Side-chain preferences of a nanobody on a helical regulator surface

The site considered here, on a helix-turn-helix transcriptional regulator from Actinomycetes, poses a problem of mixed chemistry. Its helices present leucines, alanines, a cysteine and a tyrosine among polar and charged groups, so a binder must cover nonpolar surface without stranding groups that need water or hydrogen bonds. All structures and outcomes below are computed by a model that assesses predicted interfaces; none is measured.

Target sequence: MPRQPEHPDLDDVRLDRLFFALGDRARLRILSVLCDRAEHSREEFDVAVGPSTLSHHMKILREAGLTRHRYEGTHCRISLRTDTLARFPAALNGALEALAAEQYDEA

Starting nanobody: QLQLVESGGGLVQPGGSLRLSCAASGFTISHHFMAWVRQPHGKGLEYIAQIFPLTNNALYSDSVKGRFTISRDNAKNTLYLQMNSLKPEDTAMYYCAKSTIFGDEGVEYKGQGTQVTVSS

Here is the predicted structure of the unmutated complex.
């Protein structure tokens, strides 16, 4: 029995869960890696957290409808959900720009 | 009062190189997705390169991949396009653009452009 994680249907993507998912610096850094709209592996995310914390962040992103997770055995490939981006186009772009502004202005 | 001012265009022989510059004012380029687009005479805009905030990752169209490099200097608030191995097909007006995560569908503002002519 192949185990693939559940992803919300687009009509079930909730605005409050979307904004909660965007409210964390590590999750925003993960999303910024995914901006090329390609598939990435967990090892490509440059976040300074342990493996269980990373899995928690990835679950939040998936359940918010922001990422698609595809398992091949023990390897997970992660990409942005372009359907969610098209429905809520300003939210992710604004969050990433705000994070960039905060990081560069404080340097 | 956003302003993007492109420079560095000119006439060059096939196989040559040029570096385009884009001086930005009124906003901080490192906070945004920035792009280069071009318009060959009598044709539509072609999205050719994009640089991301945060990660500095870049995307290129297939027509320029391997030959062109987008970069930025955050201290100078300036975007660059290094163009190598230029071909006559690269002849176009080149524009610097403030863009979004949506790439070719997300151009918010572009400058006046700088002409690049590759002539044999």
């Amino acid at each position: 029995m192949p185990r693939q994680p559940e992803h919300p249907d687009l009509d079930d993507v909730r605005l409050d869960r979307l904004f909660f998912a965007l409210g964390d610096r590590a999750r925003l850094r993960i999303l910024s890696v995914l901006c090329d709209r390609a598939e990435h592996s967990r090892e490509e995310f440059d976040v300074a957290v342990g493996p269980s914390t990373l899995s928690h962040h990835m679950k939040i992103l998936r359940e918010a409808g922001l990422t698609r997770h595809r398992y091949e055995g023990t390897h997970c490939r992660i990409s942005l959900r372009t359907d969610t981006l098209a429905r809520f186009p300003a939210a992710l772009n604004g969050a990433l720009e705000a994070l960039a502004a905060e990081q560069y202005d404080e340097a | 009062q956003l302003q993007l001012v492109e420079s560095g265009g000119g006439l060059v022989q096939p196989g040559g190189s040029l570096r385009l510059s884009c001086a930005a004012s009124g906003f901080t380029i490192s906070h945004h997705f920035m792009a280069w687009v071009r318009q060959p005479h009598g044709k539509g805009l072609e999205y050719i390169a994009q640089i991301f905030p945060l990660t500095n990752n870049a995307l290129y169209s297939d027509s320029v991949k391997g030959r062109f490099t987008i970069s930025r200097d955050n201290a100078k608030n300036t975007l660059y396009l290094q163009m190598n191995s230029l071909k006559p097909e690269d002849t176009a007006m080149y524009y610097c653009a403030k863009s979004t995560i949506f790439g070719d569908e997300g151009v918010e503002y572009k400058g006046q452009g700088t002409q690049v002519t590759v002539s044999s």

Residues belong to the nanobody unless marked as the target's. In the first binding loop, S30 and H31 lie against target Y104, H32 hydrogen-bonds to target E97, and F33 meets target C35. Around the second loop, F52, L54, T55 and L59 cover the target helix bearing S32 and D36. In the third, T100, I101 and F102 reach the target surface around L85, P89 and N93. Each candidate is made from and compared with the baseline, the best design so far.

The first candidate combines S30N and F52Y and scores far below the baseline. S30 rests on target Y104 and F52 on target C35 and D36, but the candidate cannot be placed reliably, so no new contacts explain the drop.

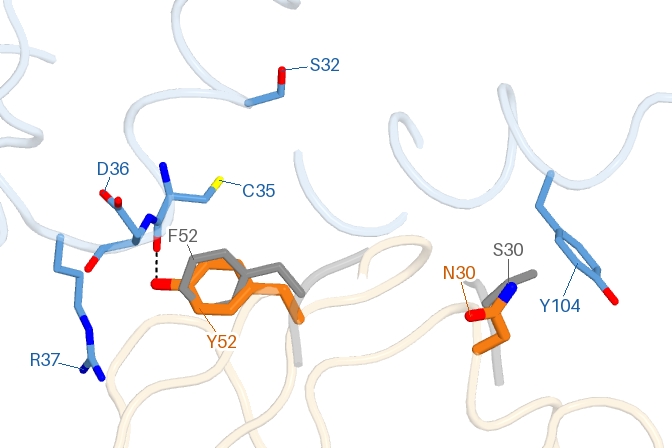
F52Y and S30N near target C35, D36 and Y104, with old side chains gray, new ones orange and target residues blue. These views use one predicted model apiece and draw its polar contacts as dashes; some don't hold up in repeat predictions, and the text doesn't count them.

Pairing S30I with F33Y also ranks far worse. No credible binding geometry emerges. The added hydroxyl may be unwelcome where F33 meets target C35, although its effect cannot be separated from that of S30I.

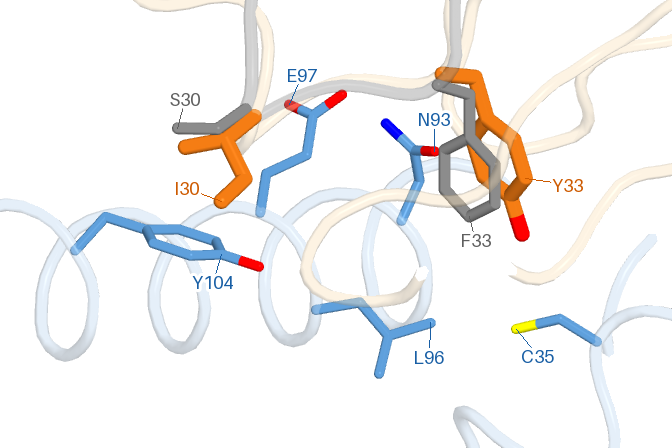
F33Y and S30I overlaid on the earlier pose, near target C35 and Y104.

H31Y, I101H and G103D together are predicted to destabilize the complex severely, leaving its arrangement uncertain. In the baseline, I101 sits against target C35, L92 and N93, a partly nonpolar patch that may suit a polar imidazole poorly.

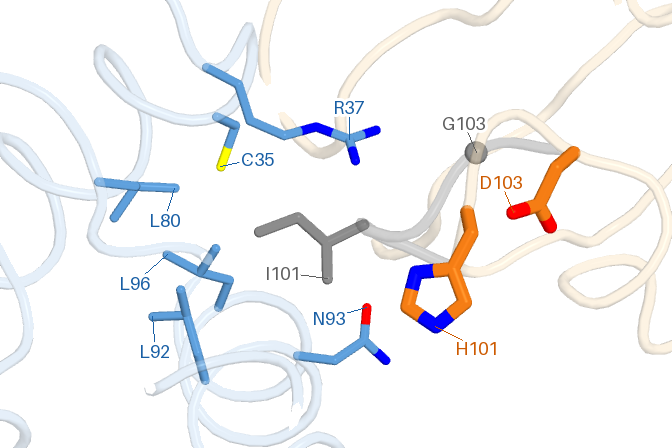
I101H and G103D overlaid on the earlier pose, near target R37, L92 and N93.

With H31Y, L59Y and T100G, the ranking is essentially unchanged, and the baseline stays. Y31 keeps the histidine's contacts and adds target A100, while Y59 shifts from target D36 to R37. G100 only grazes target N93, I101 loses its backbone hydrogen bond to target R37, and F102 leaves target P89. Gains and losses plausibly cancel.

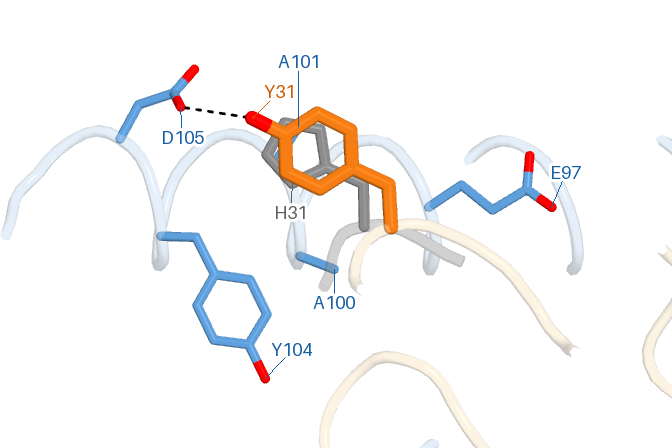
H31Y beside target A100, A101, Y104 and D105.

The candidate carrying F52T and I101L comes out ahead in the prediction and becomes the baseline. Threonine retains contact with target C35 and D36, suggesting that the ring is dispensable. L101 trades target C35 for packing against target R37 and L85, keeping its backbone hydrogen bond to target N93 but losing that to R37. N57 gains a hydrogen bond to target D36 and T55 reaches target V33, so the benefit may be partly indirect.

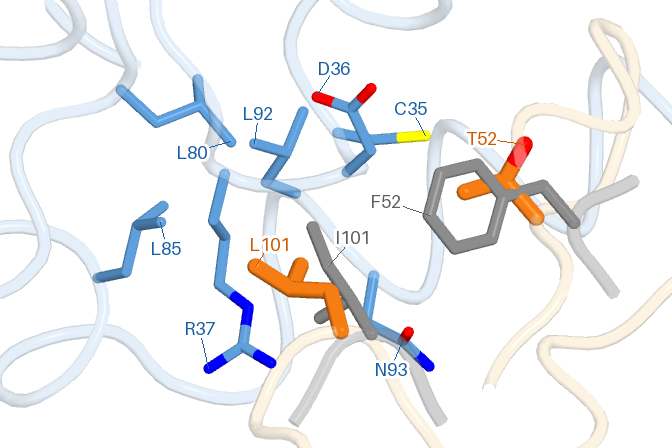
I101L and F52T among target C35, D36, R37, L85 and N93.

T52I, L101I and G103A score level with this baseline and are not kept. Both isoleucines pack only against target C35, and the bond from N57 to target D36 disappears. New contacts, including a hydrogen bond from framework residue R72 to target Y104, may compensate.

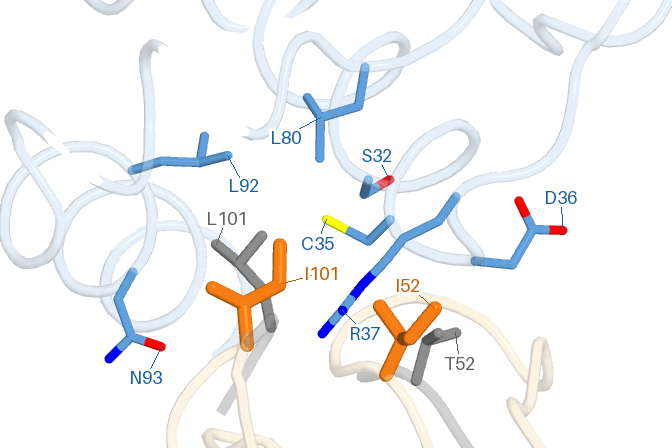
L101I and T52I near target C35, D36 and N93.

Under H31R and T100F, the modelled interaction gets much weaker, with no dependable pose. H31 lies against target A101 and Y104, and T100 against target N93; either larger replacement could crowd these helical surfaces.

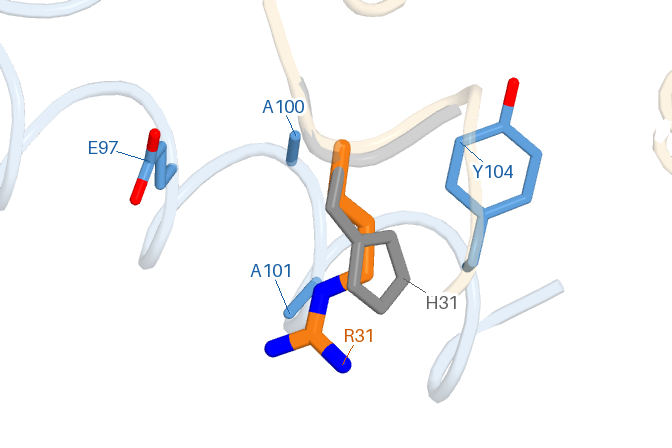
H31R overlaid on the earlier pose, beside target A101 and Y104.

H32A with F33W ranks worse. Tryptophan extends from target C35 to N93, L96 and E97, and the nanobody's K98 gains a salt bridge to target E97. However, alanine cannot make the histidine's hydrogen bond to that glutamate, and T55 leaves target S32. Broader contact apparently fails to repay these losses, or the indole itself fits poorly.

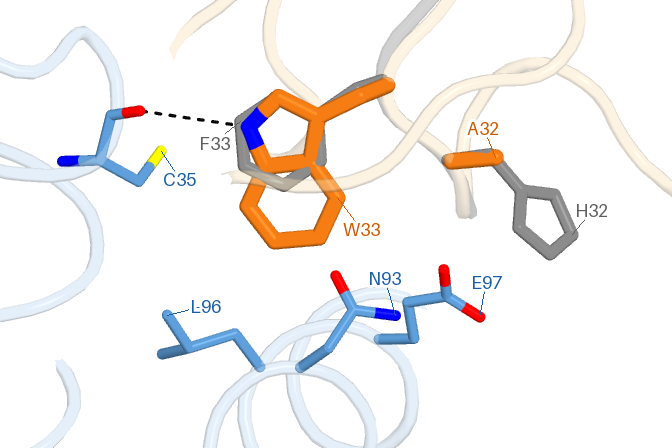
F33W and H32A near target C35, N93, L96 and E97.

L54W, N57H and T100Q come out far behind in the prediction, without a settled placement. Tryptophan may be too large where L54 meets target S32, L99, A100 and Q103, and histidine may not reproduce the bond from N57 to target D36.

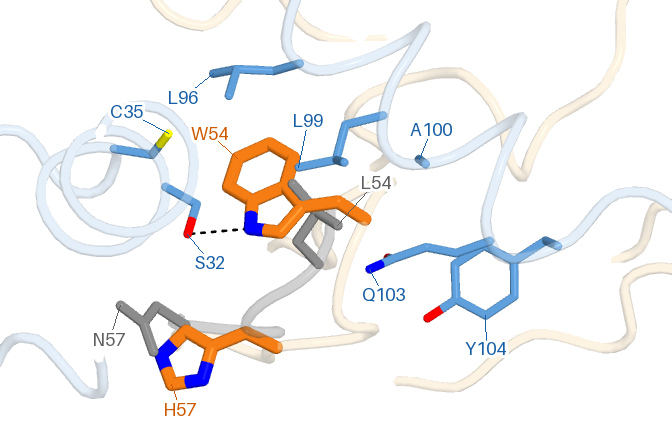
L54W and N57H near target S32, L99, A100 and Q103.

The combination of S30I, Q50N and T100H scores below the baseline. I30 still meets target Y104, but N50 loses a marginal contact with target D36 and H100 only brushes target N93. N57 switches from target D36 to the backbone of target S32 and V33, while T52 leaves target D36 and L101 leaves target L85. Looser packing in the second and third loops may be the cost.

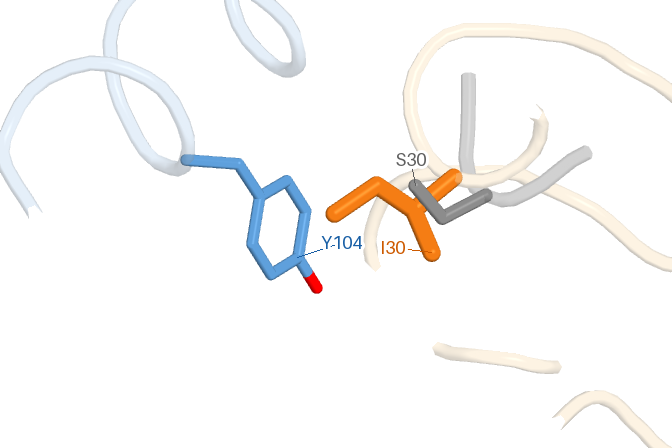
S30I beside target Y104.

F33L, L54S and G103D are predicted to destabilize the complex greatly. No trustworthy structure results. The substitutions reduce nonpolar surface facing target C35 and L99 and add a charge to the third loop, but which change matters is unresolved.

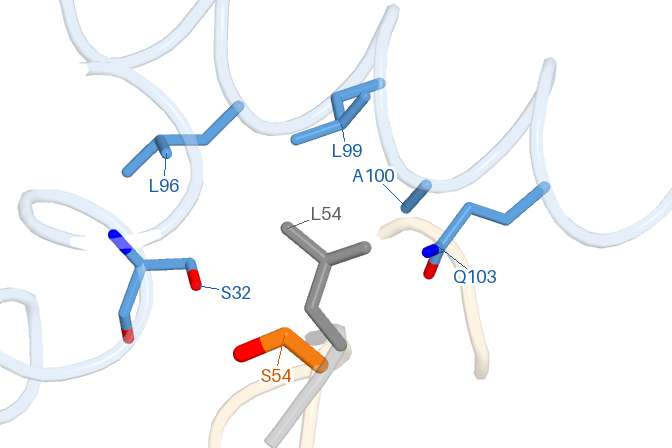
L54S overlaid on the earlier pose, near target S32, L99 and A100.

With S30T, L54G and F102L, the modelled interaction gets stronger, and all three are carried forward. T30 keeps target Y104, G54 gives up nearly all the leucine's packing, and L102 holds target P89 but not L85. T55 withdraws from the target, while T52 now meets target S32, N57 bonds to that residue's backbone, and L59 reaches target R37. Glycine's flexibility may let the second loop settle differently, though no substitution is isolated.

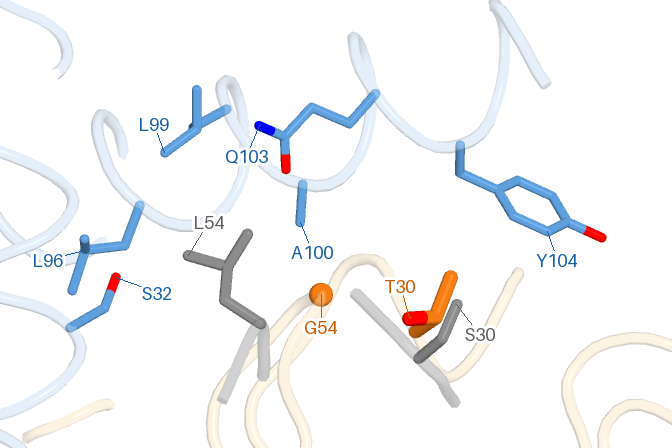
L54G and S30T near target S32, A100 and Y104.

I28 replaces T28 in a candidate (T28I, L101A and D104E) that scores above the baseline and succeeds it. Isoleucine offers a more nonpolar partner to target Y104. A101 lets go of target L92 but retains packing on target L85 and N93 and backbone hydrogen bonds to target R37 and N93, suggesting that the main chain matters more here than bulk. Position 104 of the nanobody has no persistent contact before or after.

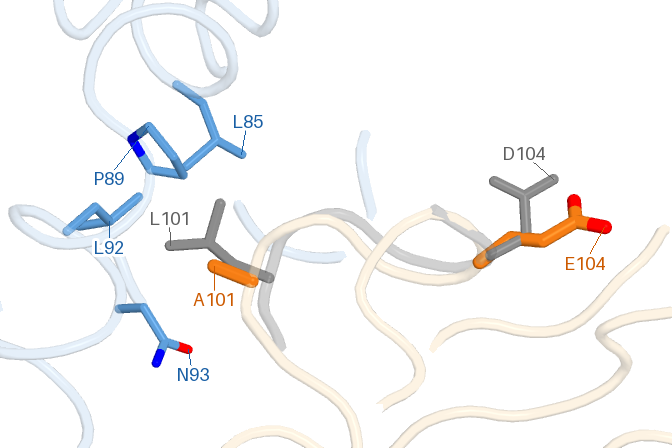
L101A and D104E with target L85, P89, L92 and N93.

F33Y and T100E rank far worse and yield no reliable complex. F33 now lies against target C35 and L96, where a hydroxyl could be costly to bury, and glutamate may fit poorly beside target N93.

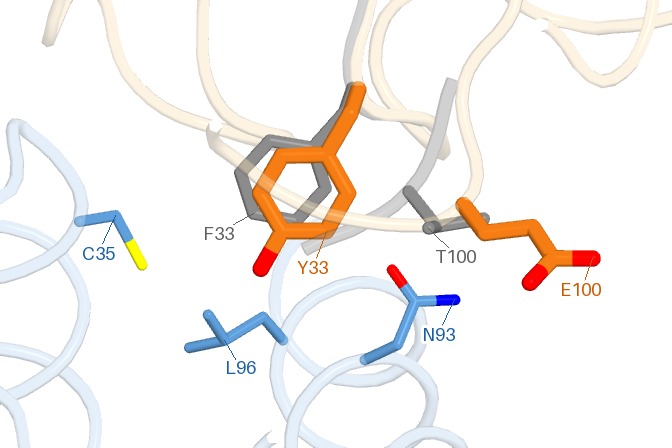
F33Y and T100E overlaid on the earlier pose, near target C35, N93 and L96.

Introducing T30W, T55Q and N57W puts the candidate far behind in the prediction, its orientation undetermined. All three add bulk, and tryptophan probably cannot preserve the hydrogen bonds from N57 to the backbone of target S32 and V33.

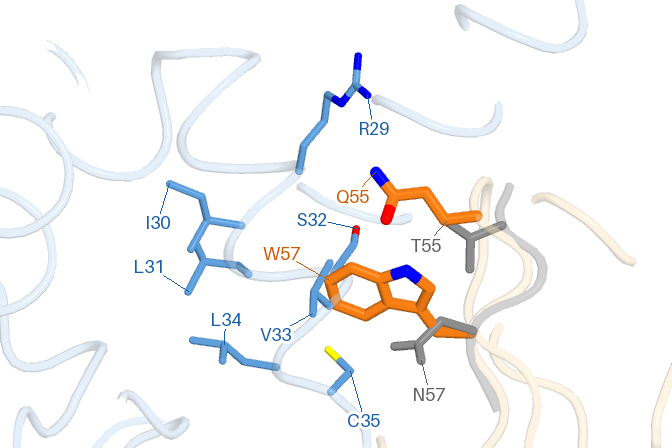
N57W and T55Q overlaid on the earlier pose, near target S32 and V33.

L59W, A101Q and L102V score far below the baseline. The original residues meet target D36, R37, L85, P89 and N93. Crowding by tryptophan or glutamine is conceivable, as is valine's shorter reach, but there is no convincing pose to distinguish these causes.

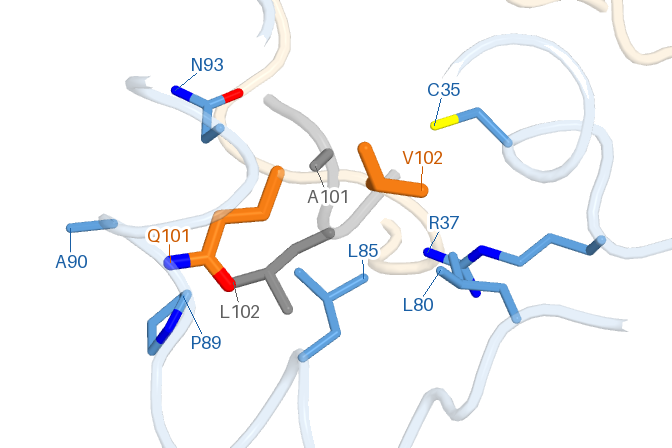
L102V and A101Q overlaid on the earlier pose, near target L85, P89 and N93.

For I28R, G54N and T100E, the modelled interaction is much weaker and its geometry unclear. Charges arrive where I28 meets target Y104 and T100 meets target N93, and the second loop loses its glycine at 54; any of these could contribute.

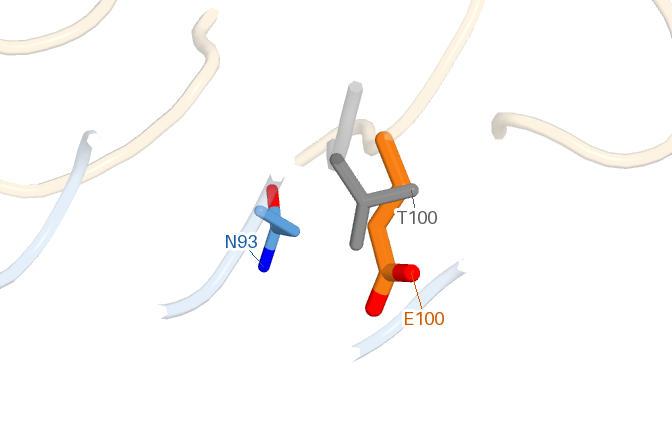
T100E overlaid on the earlier pose, beside target N93.

H31L, H32Y and A101K rank far worse, again without a secure placement. Replacing the histidines may disturb packing on target Y104 and the hydrogen bond to target E97, while lysine would bring positive charge near target L85 and R37.

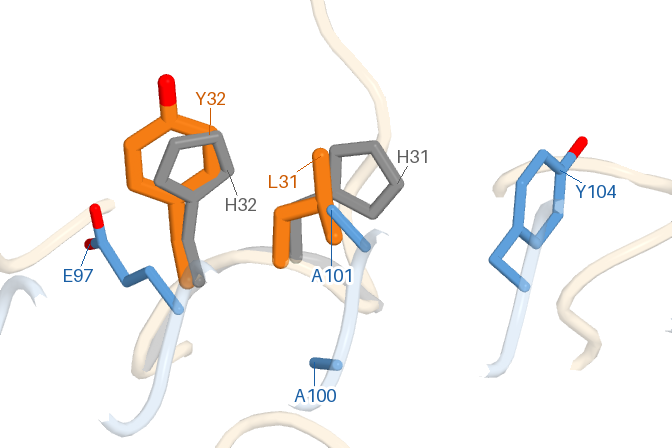
H31L and H32Y overlaid on the earlier pose, near target E97, A101 and Y104.

The best design overall carries T28I, S30T, F52T, L54G, I101A, F102L and D104E relative to the start. It ranks far better than the starting nanobody, and its interface is predicted with confidence.

Final nanobody: QLQLVESGGGLVQPGGSLRLSCAASGFIITHHFMAWVRQPHGKGLEYIAQITPGTNNALYSDSVKGRFTISRDNAKNTLYLQMNSLKPEDTAMYYCAKSTALGEEGVEYKGQGTQVTVSS

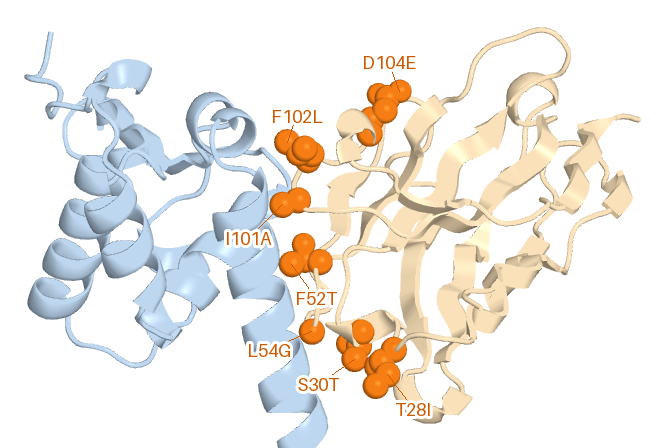
The final complex, with the target pale blue, the nanobody pale orange and side chains that differ from the start as orange spheres.

The predictions favor a first loop that gathers I28, T30 and H31 around target Y104, offers H32 as a hydrogen-bond partner to target E97, and sets phenylalanine at 33 against target C35 and L96. Around the second loop they favor compact residues, T52 and G54, with N57 bonding to the backbone of target S32 and V33 and L59 covering target D36 and R37. In the third they favor threonine at 100 beside target N93, an aliphatic residue at 101 whose backbone bonds to that asparagine, and leucine at 102 against target L85 and P89.

Because substitutions always come in groups, the things to avoid are inferences. Every candidate that replaces H32 or F33, enlarges T100, puts a polar or charged side chain at 101, or introduces tryptophan falls behind. On this surface, the predictions tend to reward modest side chains and preserved hydrogen bonds over added bulk.